Student: What is the target, and where does the binder sit on it?

Tutor: It is a bacterial protein annotated as ubiquinol-cytochrome c reductase, possibly just one domain of it. The site is a patch of loops and helical segments, rich in arginine and aromatic residues. Every structure and outcome we discuss is computed, and none comes from a binding measurement.

Student: Here is the target sequence: MRHWLVKTEPDAFSLDDLRRESPALWDGVRNYQARNFLREMQLGDVVLIQHSSCKVTAVVGLAVVSELALPDPTASDPEHKGFDPRQVADIDADKPPRWVAPRLSYLRPLRTTLPIARLKARPELADSHLVRRARLSVMPLSESEAACIASLAGDTLLP

The starting binder, an 88-residue helical minibinder, is: NERRERELRFLERIYRLLEEYPSNPAAYEDILEEAEEYRREMRRRGLRISLEARAIIYQLPDFPDDEEQYRDLMREIRRLIRRLRREL

Backbone model:
């Protein structure tokens, strides 16, 4: 079991939305490194949910990976803002899909909501993607990074 | 064709900024601003943005230090510029 962190804008898709729609397709990712991380996710991996681009940017809750990444349907839909004609062309040519989406199932809120500023202040997290990669929306957490977050939140980060 | 002329100008501006970006990270904010101004101008004129240009624009806020994505975006933009120049 690995730990991951994903970012979402709560005005677009909040933790509460995830709870109501669980299991939810984690679609719309259009960054190659974030997409590569989605491909690495395994069933039962724990995912920390961060609210971003909002008043208080914080880790707010937990989900689990309940379906491995499949072709992202929003990339194949011409009516969707995230349509990519290359996705349709690649699928028609029997090539691997350029964009993928797993399903995440709601687990629970974090026992203590953690503002990102508190996490960025921790030396244990200084080399993490969380601190170093501000524009990355999907990232792994090392065991030591997950342990640091668990301690700060008073949460086991377990299903 | 006004739509195609505007698309060509936009893609040429974005291409120059993307060429600058590796040595000038501040160009990233200029790239985002160019894309937003292009959206606003096309809306004001009642013109639709092509599906290819929309796919490029949608990737820009998530544009990373990823060298593969950078090269893929540059290649796609060049392809579209060449096609538009032939059509115009």
């Amino acid at each position: 079991m690995r730990h991951w962190l994903v970012k979402t804008e709560p005005d677009a898709f909040s933790l509460d939305d995830l709870r109501r729609e669980s299991p939810a397709l984690w679609d719309g990712v259009r960054n190659y490194q974030a997409r590569n991380f989605l491909r690495e996710m395994q069933l039962g991996d724990v995912v920390l949910i961060q609210h971003s681009s909002c008043k208080v940017t914080a880790v707010v809750g937990l989900a689990v990976v309940s379906e491995l990444a499949l072709p992202d349907p929003t990339a194949s839909d011409p009516e969707h803002k995230g349509f990519d004609p290359r996705q349709v062309a690649d699928i028609d040519a029997d090539k691997p899909p350029r964009w993928v989406a797993p399903r995440l199932s709601y687990l629970r809120p974090l026992r203590t909501t953690l503002p990102i500023a508190r996490l960025k202040a921790r030396p244990e997290l200084a080399d993490s993607h969380l601190v170093r990669r501000a524009r990355l929306s999907v990232m792994p957490l090392s065991e030591s990074e997950a342990a640091c977050i668990a301690s700060l939140a008073g949460d086991t980060l377990l299903p | 064709n006004e739509r195609r002329e505007r698309e060509l100008r936009f893609l040429e501006r974005i291409y120059r900024l993307l060429e600058e970006y590796p040595s000038n990270p501040a160009a990233y904010e200029d790239i985002l601003e160019e894309a937003e101004e292009y959206r606003r101008e096309m809306r004001r004129r009642g013109l639709r943005i092509s599906l290819e240009a929309r796919a490029i624009i949608y990737q820009l806020p998530d544009f990373p230090d990823d060298e593969e994505q950078y090269r893929d975006l540059m290649r796609e933009i060049r392809r579209l510029i060449r096609r538009l120049r032939r059509e115009l």

We compare each mutant with the template, the best design so far. What does the binder mutation pair Asp66→Gly/Gln69→Glu do?

Tutor: It ranks far worse, with no reliable binding pose predicted. In the template, loop residue Asp66 only grazes the target, while Gln69 in helix 4 hydrogen-bonds to the backbone of target Arg30 and Tyr32. Glutamate lacks the amide's hydrogen-bond donor and glycine may loosen the loop, so either could be responsible.

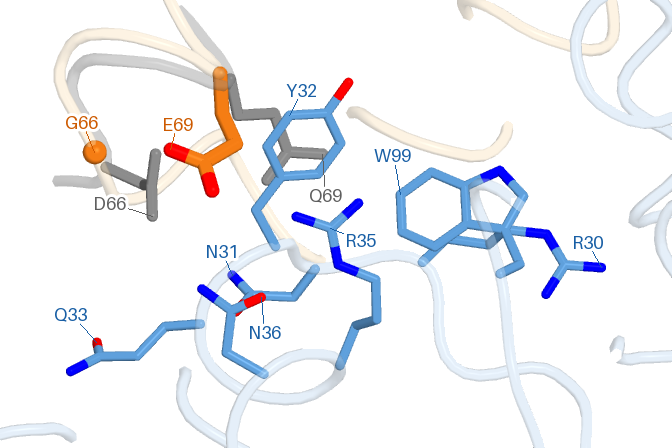
Asp66→Gly/Gln69→Glu laid onto the template's pose near target Arg30, Asn31, Tyr32 and Gln33, with old side chains gray, new ones orange and target residues blue. These views use one predicted model apiece and draw its polar contacts as dashes; the description keeps to bonds found in a majority of the models.

Student: What about Asp72→Ile, also in helix 4?

Tutor: This ranks far worse, and the binder finds no convincing pose. Asp72 packs against and hydrogen-bonds to target Tyr32, and forms a salt bridge with target Arg98. Isoleucine can make neither polar interaction, which probably matters here.

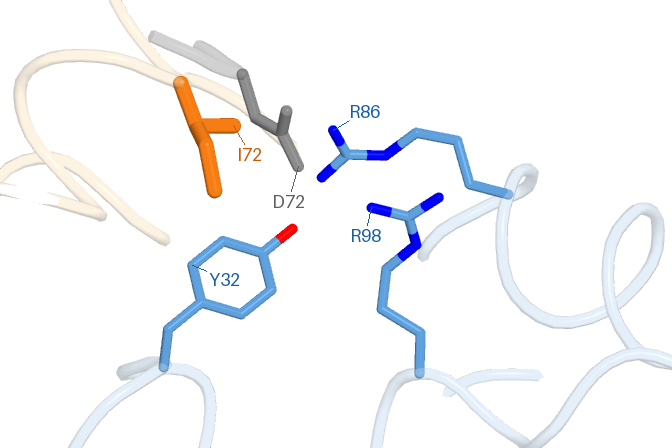
Asp72→Ile with target Tyr32, Arg86 and Arg98.

Student: And Tyr28→Trp/Glu68→Asn?

Tutor: The pair ranks far worse, leaving the binder's placement uncertain. Tyr28 in helix 2 rests against target Arg135, and Glu68 in helix 4 against target Tyr32. A bulkier ring or a shorter, neutral side chain might upset those fits, but we cannot separate the effects.

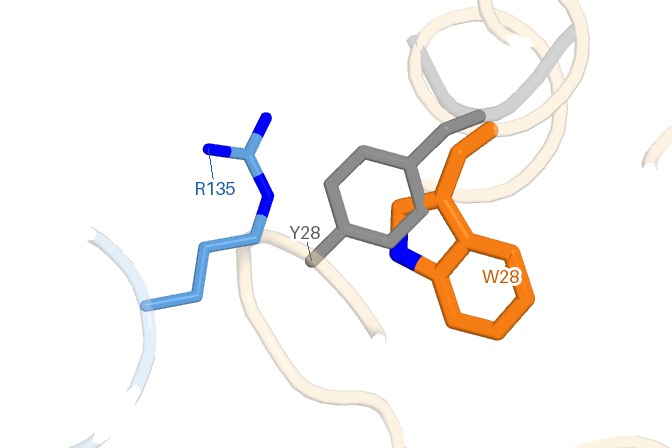
Tyr28→Trp laid onto the template's pose beside target Arg135.

Student: How does Glu29→Tyr/Asp65→Ala fare?

Tutor: It ranks worse. Glu29 in helix 2 has a salt bridge to target Arg135, whereas tyrosine makes no lasting contact. Position 65 in helix 3 only brushes the target with either side chain. Removing negative charge near target arginines may be the cost, though contacts also shift around binder Ala55 and Gln59.

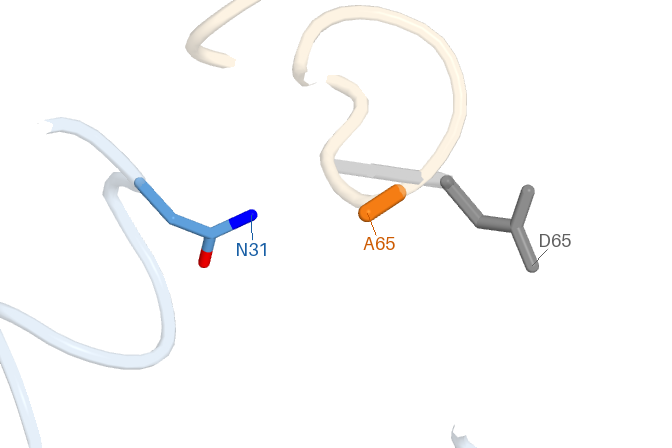
Asp65→Ala beside target Asn31.

Student: What happens with Gln59→Ile/Phe63→Tyr, in helix 3?

Tutor: That mutant ranks worse. Gln59 lies against target Trp99, while isoleucine merely skims target Arg30. Position 63 stays peripheral with either ring. Binder Ala55 and Asp72 also lose packing, suggesting poorer seating, though neither mutation is isolated.

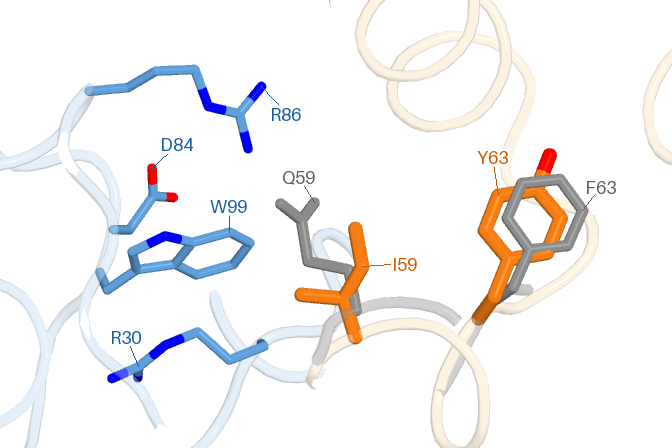
Gln59→Ile/Phe63→Tyr with target Arg30, Asp84, Arg86 and Trp99.

Student: And Tyr58→Phe, in the same helix?

Tutor: The ranking stays about level, so the template stands. Both rings lie against target Arg30, Lys81 and Gly82, which suggests the hydroxyl contributes little. Other contacts rearrange without a clear net effect.

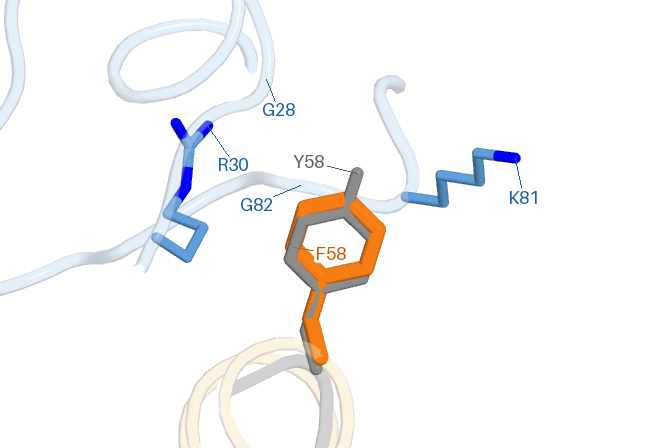
Tyr58→Phe with target Arg30, Lys81 and Gly82.

Student: What does Asp62→His do?

Tutor: It ranks far better and becomes the template. Asp62 in helix 3 touches target Asn31 and makes a backbone hydrogen bond to it. Histidine gives up that bond but packs against both target Arg30 and Asn31; a flat ring can sit well along an arginine.

Elsewhere, binder Gln59 gains hydrogen bonds to target Asp84 and Arg86, and binder Asp65 settles against target Arg135 as helix 2 lets go of it. The benefit may come from both the ring and this reseating.

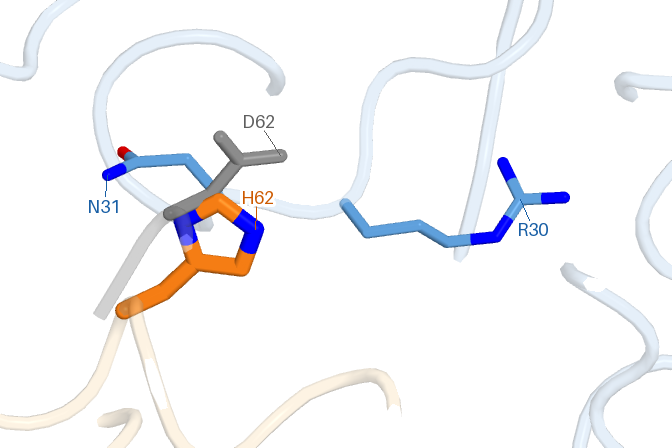
Asp62→His with target Arg30 and Asn31.

Student: With His62 in place, what about Asp72→Glu?

Tutor: The mutant ranks far worse. Yet glutamate, like aspartate in this template, packs against and hydrogen-bonds to target Tyr32 and forms salt bridges with target Arg86 and Arg98. The contacts don't explain the drop, though the longer side chain may fit less comfortably.

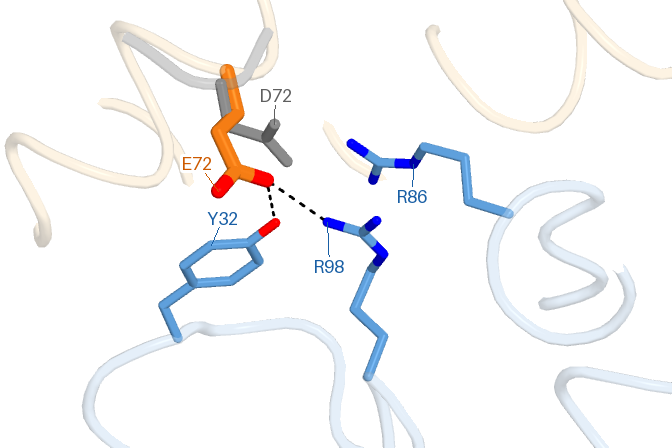
Asp72→Glu with target Tyr32, Arg86 and Arg98.

Student: How about Tyr58→Ser?

Tutor: Serine ranks far worse. Where the ring covers target Arg30, Lys81 and Gly82, serine only grazes target Lys81 and Phe83. Some hydrogen bonds come and go elsewhere. Since phenylalanine is tolerated in the earlier template, the ring's broad surface is probably what counts.

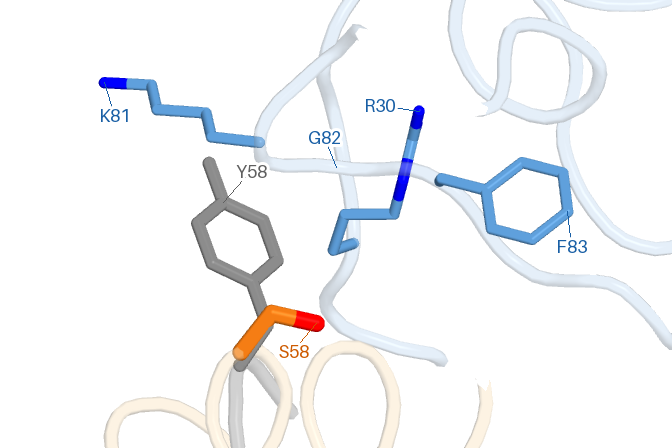
Tyr58→Ser with target Arg30, Lys81, Gly82 and Phe83.

Student: And Gln59→Lys?

Tutor: It ranks worse. Glutamine hydrogen-bonds to both target Asp84 and Arg86. Lysine forms a salt bridge with the aspartate but brings positive charge close to the arginine, which also loses its salt bridge to binder Asp72. A neutral amide, able to donate and accept, seems better suited to these opposite charges.

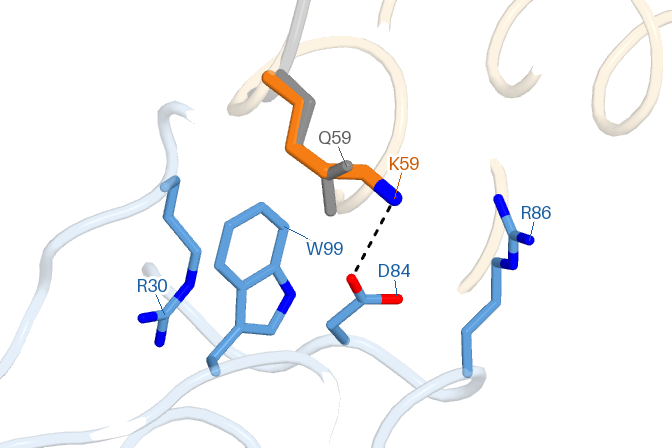
Gln59→Lys with target Arg30, Asp84, Arg86 and Trp99.

Student: What is predicted for Gln69→Tyr?

Tutor: A far worse ranking, with no dependable pose. Gln69 nestles against target Tyr32 and hydrogen-bonds to the backbone there and at target Arg30. A bulky ring probably cannot reproduce that arrangement. The result also fits the earlier glutamate mutant, which likewise lacks this amide.

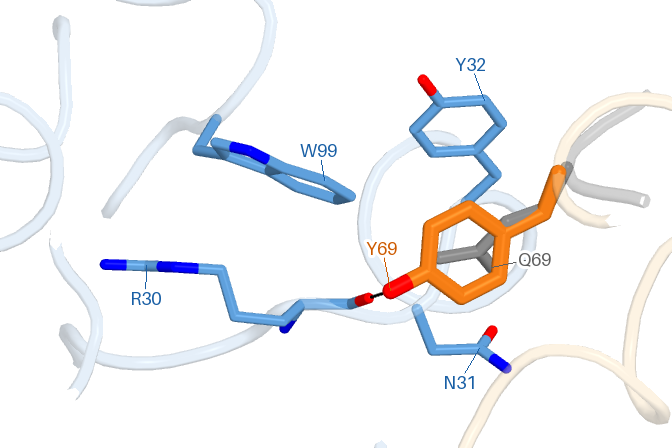
Gln69→Tyr with target Arg30, Asn31, Tyr32 and Trp99.

Student: What about Asp66→Asn/Glu76→Trp?

Tutor: This ranks better, and both mutations join His62 in the template. Position 66 rests on target Tyr32 before and after. In helix 4, Glu76 hardly reaches target Arg86, whereas tryptophan packs against it and target Pro85. Proline and arginine both suit an aromatic face, so that is a plausible source of the gain, but neither mutation appears alone.

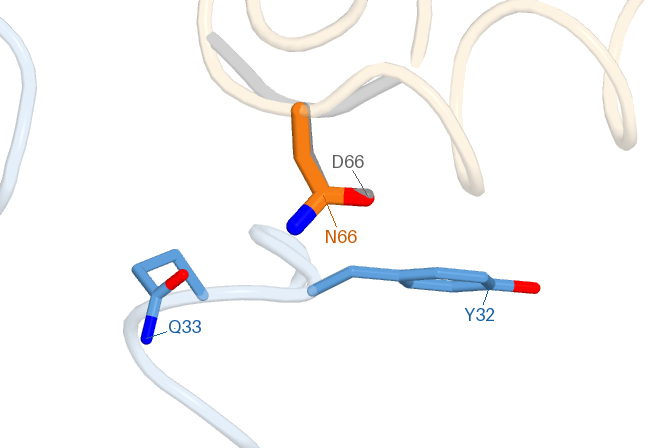
Asp66→Asn beside target Tyr32 and Gln33.

Student: And Glu5→Arg, in helix 1?

Tutor: It ranks about the same and is not kept. Neither side chain has a sustained contact with the target, which likely explains why reversing the charge matters so little.

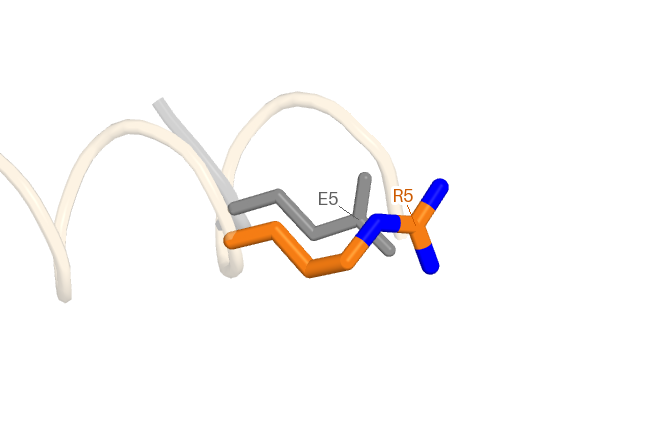
Glu5→Arg, with no target residue near enough to draw.

Student: How does Glu52→Leu/Glu68→Asp compare?

Tutor: The pair ranks worse. Leucine in helix 3 packs against target Pro85, which Glu52 only brushes, and position 68 stays against target Tyr32. The contacts give no clear reason. Both mutants that shorten Glu68 lose ground, but each carries another mutation.

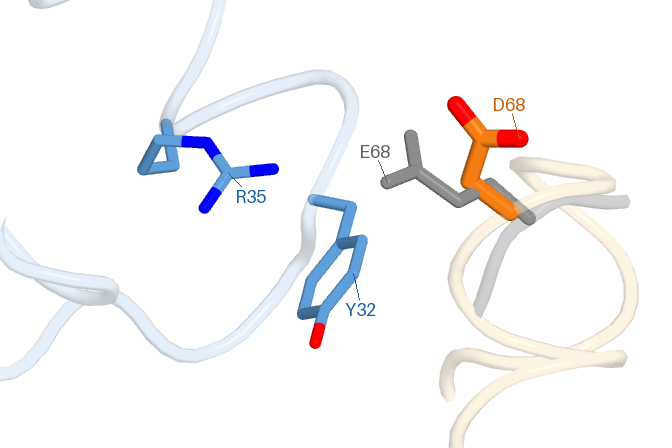
Glu68→Asp with target Tyr32 and Arg35.

Student: What does Pro64→Ser do?

Tutor: The ranking hardly moves, and proline stays. Pro64 in helix 3 leans on target Arg135. Serine hydrogen-bonds to that arginine instead, as does binder Tyr28, while binder Asp65 loses its packing there. These exchanges appear to cancel.

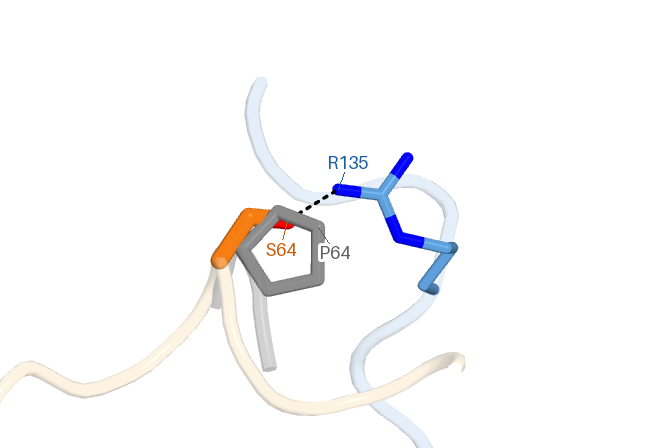
Pro64→Ser beside target Arg135.

Student: Which design is best overall?

Tutor: The one carrying Asp62→His/Asp66→Asn/Glu76→Trp. It ranks far better than the start, and its interface is predicted with confidence. Its sequence is: NERRERELRFLERIYRLLEEYPSNPAAYEDILEEAEEYRREMRRRGLRISLEARAIIYQLPHFPDNEEQYRDLMRWIRRLIRRLRREL

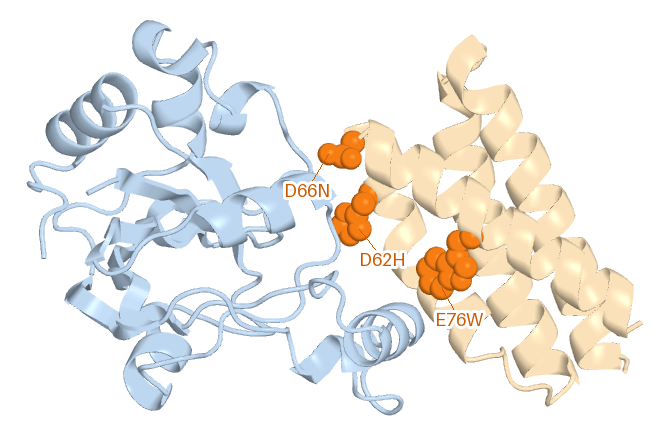
The final complex, with the target pale blue, the binder pale orange and side chains that differ from the start as orange spheres.

Student: So what does this target want from a binder?

Tutor: The predictions favor an interface carried by helices 3 and 4. In helix 4, they favor Gln69, whose amide meets the backbone of target Arg30 and Tyr32, and Asp72, a short acid between target Tyr32 and Arg98. In helix 3, they favor an aromatic ring at 58 against target Arg30, Lys81 and Gly82, histidine at 62 against target Arg30 and Asn31, and neutral Gln59 between target Asp84 and Arg86.

Trp76 over target Pro85 and Arg86 is favored together with Asn66. Binder Asp65, which ends up in a salt bridge with target Arg135, and Glu68, against target Tyr32, look worth keeping on weaker evidence. Binder positions 5 and 64 tolerate the changes we discussed.

The predictions argue against shrinking the ring at 58, putting positive charge at 59, replacing the amide at 69, or making 72 longer or hydrophobic. Even keeping the same charge and partners, as Glu72 does, need not preserve predicted binding.